A tyrosine flanked by two arginines marks this site on the target, a Paenibacillus acetyltransferase of the isoleucine patch superfamily.

Target sequence: MSNMKTILEALPPRHVNNKLFIGPFTMGTPIVLSWTENTIATIGKFCSVSNTATIFLGGNHHYEWVSTFPFTAYMTQYFTEGAKSNGNVTIGNDVWIGHYATILSGVTIGHGAIVGTHALVTKDVPPYAIVGGNPARILKYRFPPEVIERLMQVKWWDWEIHQIEAAVPLLQQENLKPFFRYCARLGK

Starting binder, a 68-residue minibinder: DELFAYVDDDGIPVDLKDKIGDKSEVELGQIVSKLYIWYDNHTEDNPGESEEEALEKFKELADELLSQ

The binder's second helix lay across target helices bearing A166, P169, L170, P178 and that tyrosine, Y182, while its first helix met the arginines, R181 and R185. All structures and binding changes here were computed, not measured in the lab.

Round 1 swapped L to I at position 3 and V to E at position 26, and the predicted effect on binding was strongly unfavorable. L3 had packed against the target's R181, and V26 against H162 and E165. The variant had no reliable pose, so any explanation is an inference, but E26 may have been repelled by E165.

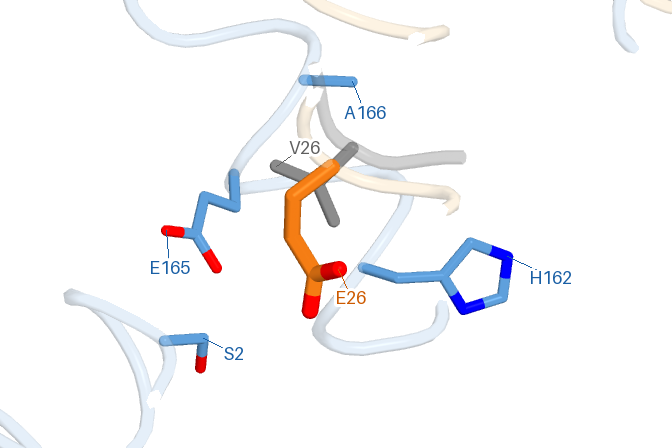
V to E at position 26 near target H162 and E165, with the old side chain gray, the new one orange and target residues blue. These views use one predicted model apiece and draw its polar contacts as dashes; the text follows the consensus of the predictions, so the two can differ.

With D to Y at position 1 and Q to I at position 30 in round 2, the modelled association deteriorated sharply. D1 had only grazed target R181, but Q30 had hydrogen-bonded to the backbone of E165 and rested on A166 and P169. Isoleucine's side chain cannot form that bond, a plausible cost.

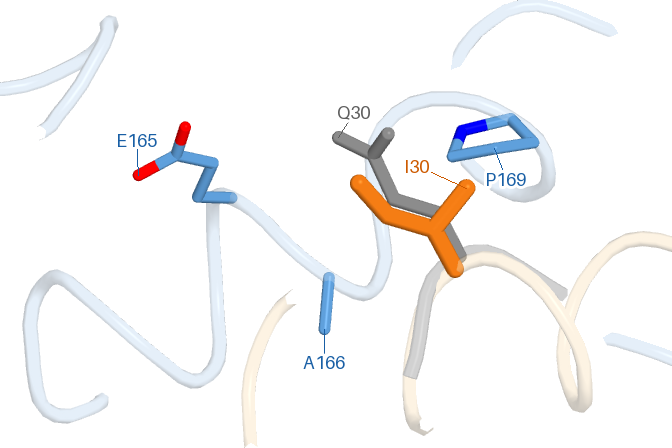
Q to I at position 30, with target E165, A166 and P169.

When the binder took on V to A at position 26 and D to G at position 40 in round 3, its predicted engagement was severely impaired. Alanine offered less surface to target H162 and E165. Glycine, which also tends to loosen helices, could replace neither D40's salt bridge to R181 nor its packing on K177 and P178.

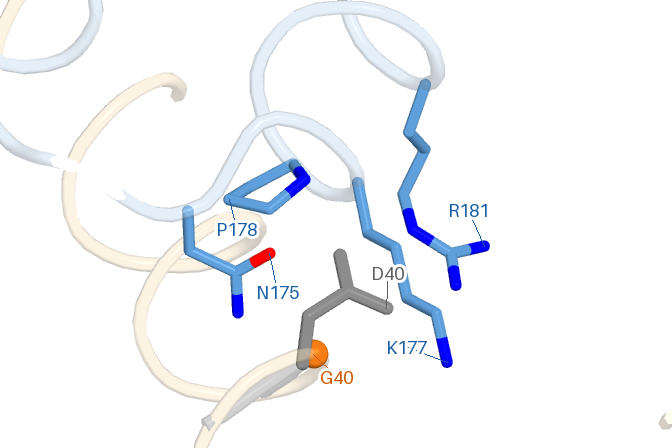
D to G at position 40, overlaid on the earlier pose, with target K177, P178 and R181.

In round 4, with G to D at position 29 and E to M at position 44, computed binding worsened greatly. G29 had sat just within reach of target A166 and Y182, perhaps leaving no room for a side chain. E44 had hydrogen-bonded to N175, a role that methionine fills poorly.

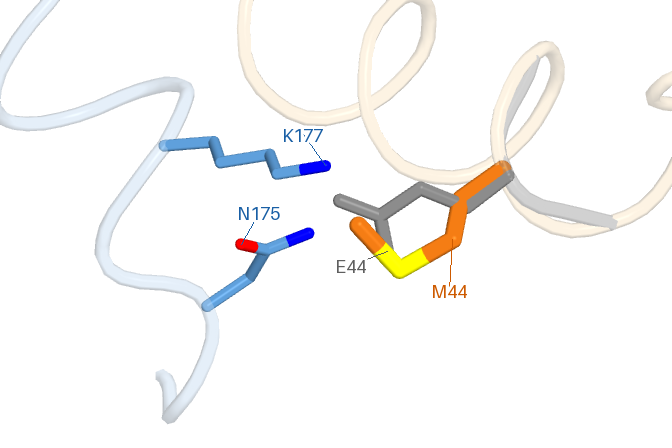
E to M at position 44, overlaid on the earlier pose, with target N175 and K177.

Round 5, F to Y at position 4 and S to L at position 33, amounted to a large predicted setback. F4 had leaned on target R185, while S33 had hydrogen-bonded to the backbone of A166 and nestled against P169 and L170. Leucine may have been too bulky there.

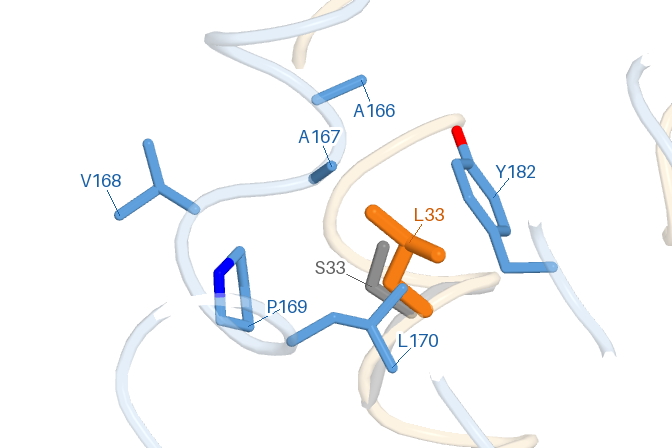
S to L at position 33, overlaid on the earlier pose, with target A166, P169 and L170.

For I to S at position 37 and E to N at position 44, round 6 returned a highly unfavorable prediction. I37 had covered target P169, L170, Q173 and P178, a mostly nonpolar patch that a small, polar serine would probably leave exposed. Asparagine may also have been too short to reach N175.

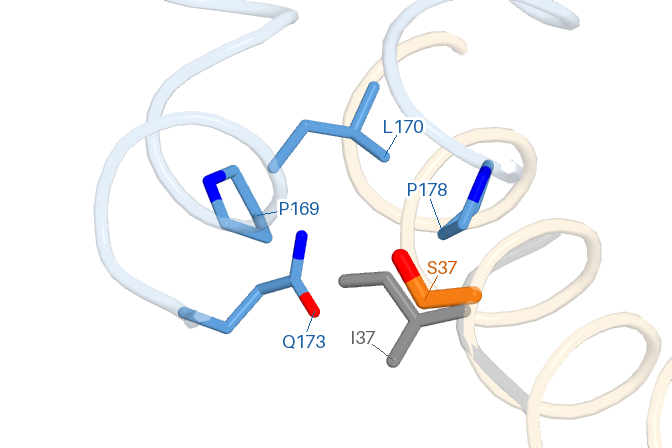
I to S at position 37, overlaid on the earlier pose, with target P169, L170, Q173 and P178.

With G to I at position 29 and V to A at position 32 in round 7, the modelled association weakened drastically. Both positions faced target Y182. Isoleucine may have crowded the gap over G29, while alanine trimmed the side chain that had packed on the ring.

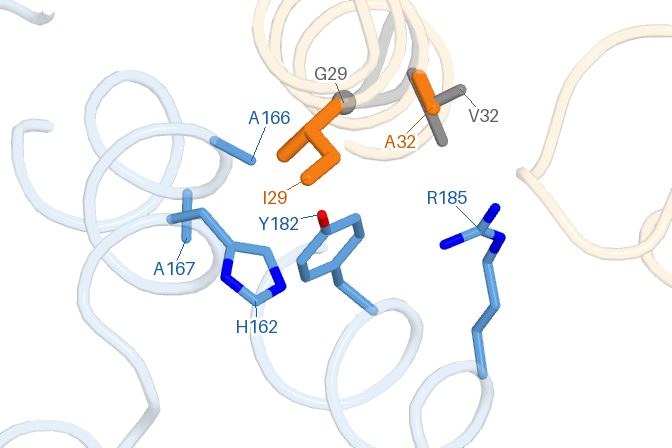
G to I at position 29 and V to A at position 32, overlaid on the earlier pose, with target A166 and Y182.

Once the binder carried V to H at position 26 and G to S at position 29 in round 8, its expected engagement fell steeply. Histidine put a polar ring where compact V26 had met target H162 and E165, and even serine may have been too large beside A166.

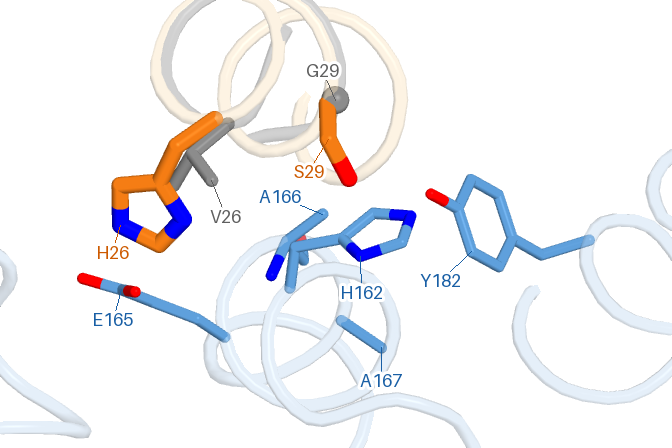
V to H at position 26 and G to S at position 29, overlaid on the earlier pose, with target H162, E165 and A166.

Predicted binding with round 9's swaps, V to A at position 32 and D to V at position 40, was far worse. Alanine again offered target Y182 less to pack against, and valine had no charge to pair with R181.

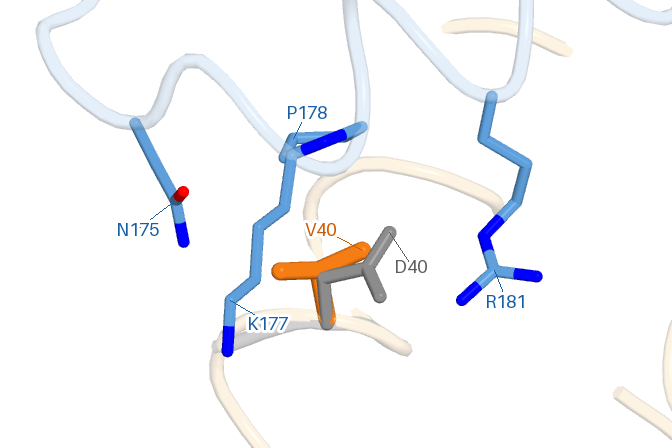
D to V at position 40, overlaid on the earlier pose, with target K177, P178 and R181.

Round 10, V to A at position 32 and I to Y at position 37, came out as a major computed setback. Tyrosine may have overfilled the space I37 occupied between target L170 and P178. A32, which never appeared alone, could equally have been responsible.

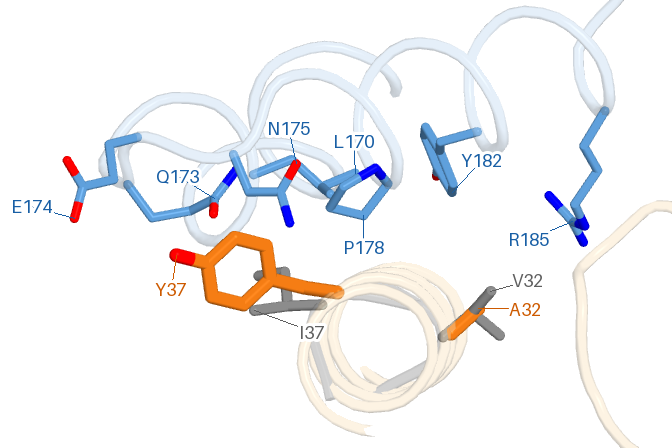
I to Y at position 37 and V to A at position 32, overlaid on the earlier pose, with target L170, P178 and Y182.

In round 11, D to N at position 1 and N to H at position 41 had a very unfavorable predicted effect. The first swap removed a negative charge near target R181, and the second may have disturbed N41's hydrogen bond to N175. As in every round so far, no dependable pose emerged to show the new contacts.

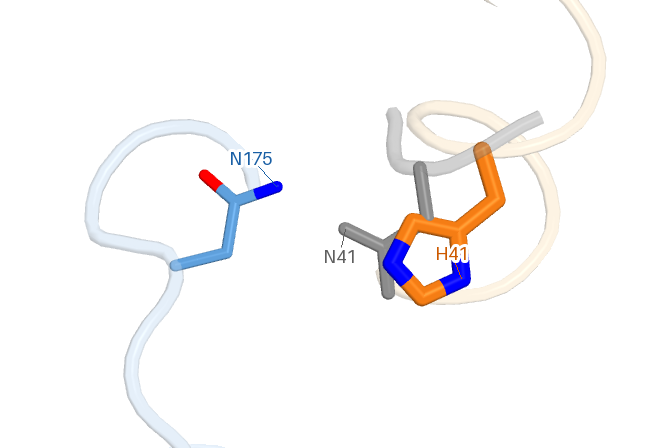
N to H at position 41, with target N175.

With S to A at position 33 and K to Q at position 34 in round 12, the modelled association roughly held. A33 lacked serine's hydrogen bond to target A166 but packed on L170 and Y182, while Q34 gave up lysine's contact with P169. Elsewhere, binder E25 and V32 gained contacts with H162 and R185 respectively, and D9 lost its backbone bond to R185. Small size seemed to matter more at position 33 than the hydroxyl. The starting design remained the current lead.

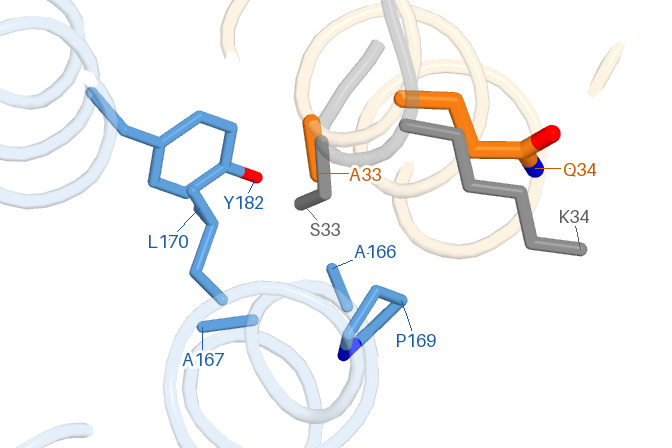
S to A at position 33 and K to Q at position 34, with target A166, P169, L170 and Y182.

When the binder took on F to D at position 4 and V to L at position 7 in round 13, its predicted engagement was greatly enhanced. D4 formed a salt bridge with target R185 where phenylalanine had only packed. L7 reached the same arginine, whereas V7 had made no lasting contact. The binder's D8 backbone gained a hydrogen bond to R185 as D10 lost one, and Y36 switched from packing on it to hydrogen bonding. Arginine has a charged tip and a nonpolar stem, and the pair plausibly suited both. The two swaps went forward together in the current lead.

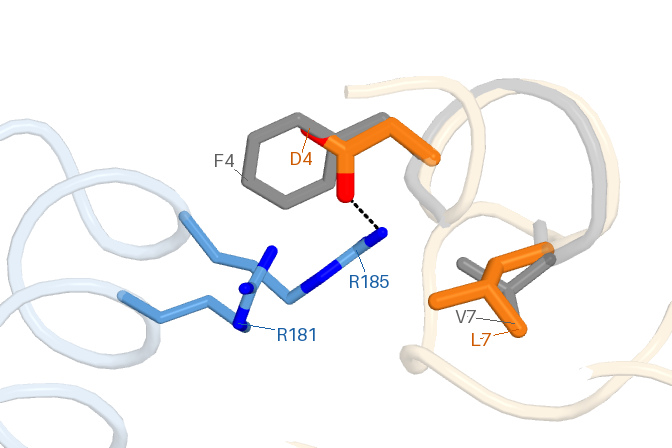
F to D at position 4 and V to L at position 7, with target R181 and R185.

In round 14, with L to M at position 3 and G to N at position 29, computed binding dropped far below the current lead's, leaving no trustworthy pose. Methionine may have fitted target R181 less well than leucine, and asparagine again added bulk beside A166 and Y182.

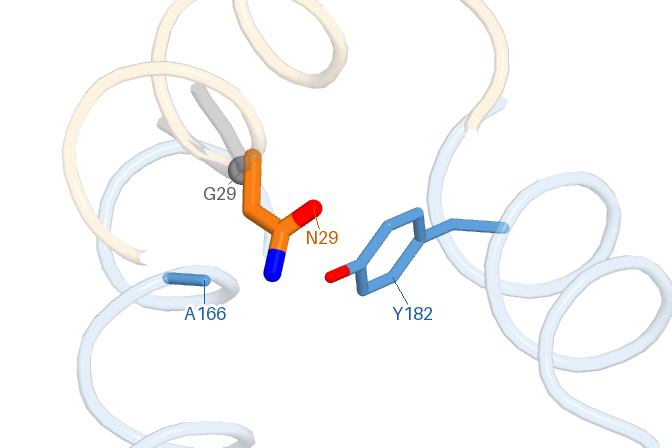
G to N at position 29, with target A166 and Y182.

Round 15, Y to F at position 36 and S to D at position 67, was a predicted improvement. F36 kept tyrosine's packing on target P178, R181 and Y182, and traded the hydrogen bond to R185 for packing against it. Position 67, in the third helix, had no steady target contact before or after. The hydroxyl looked dispensable, but the contacts did not settle which swap helped. Both joined the current lead.

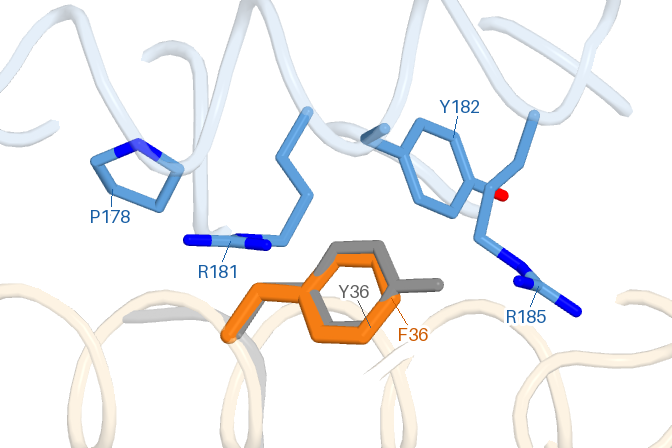
Y to F at position 36, with target P178, R181, Y182 and R185.

For F to P at position 36 and D to T at position 40, the prediction in round 16 was heavily unfavorable, with no credible pose. Proline removed the ring that had spanned target P178 to R185 and probably distorted the helix, while threonine could not form the salt bridge to R181.

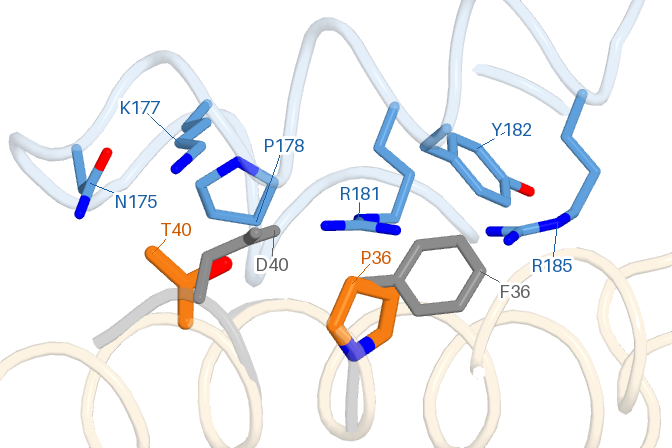
F to P at position 36 and D to T at position 40, overlaid on the earlier pose, with target P178, R181, Y182 and R185.

The best design overall came from round 15 and carried D4, L7, F36 and D67. It was predicted to bind far better than the start, with a confidently modelled interface in which binder D1 also formed a salt bridge with target R181.

Final binder: DELDAYLDDDGIPVDLKDKIGDKSEVELGQIVSKLFIWYDNHTEDNPGESEEEALEKFKELADELLDQ

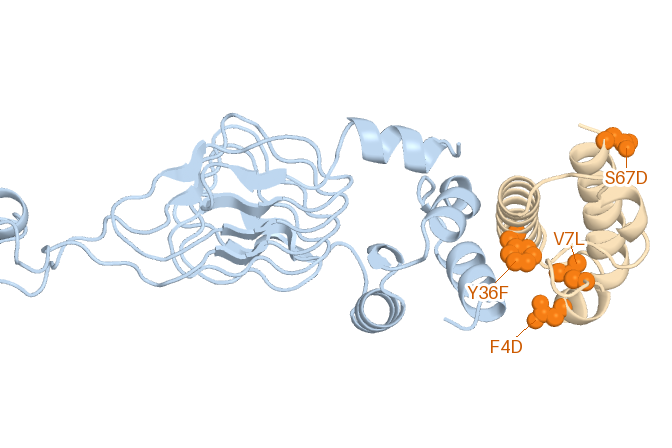
The final complex, with the target pale blue, the binder pale orange and side chains that differ from the start as orange spheres.

Since every swap came paired with another, preferences at single positions remain inferences. The predictions favored a binder that met the target's arginines with both charge and packing: D4 and L7 at R185, and D1, L3 and D40 at R181. Along the binder's second helix, they favored phenylalanine at 36 and medium-sized nonpolar side chains at 26, 32 and 37, with glycine at 29 and serine or alanine at 33, where space appeared tight. Q30 supplied a hydrogen bond to the target's E165 backbone, and N41 and E44 bonded to N175. The predictions argued against adding bulk at 29 or 33, shrinking or reshaping the nonpolar contacts, replacing those hydrogen-bonding residues, removing the acid at 40, or putting proline in the binding helix.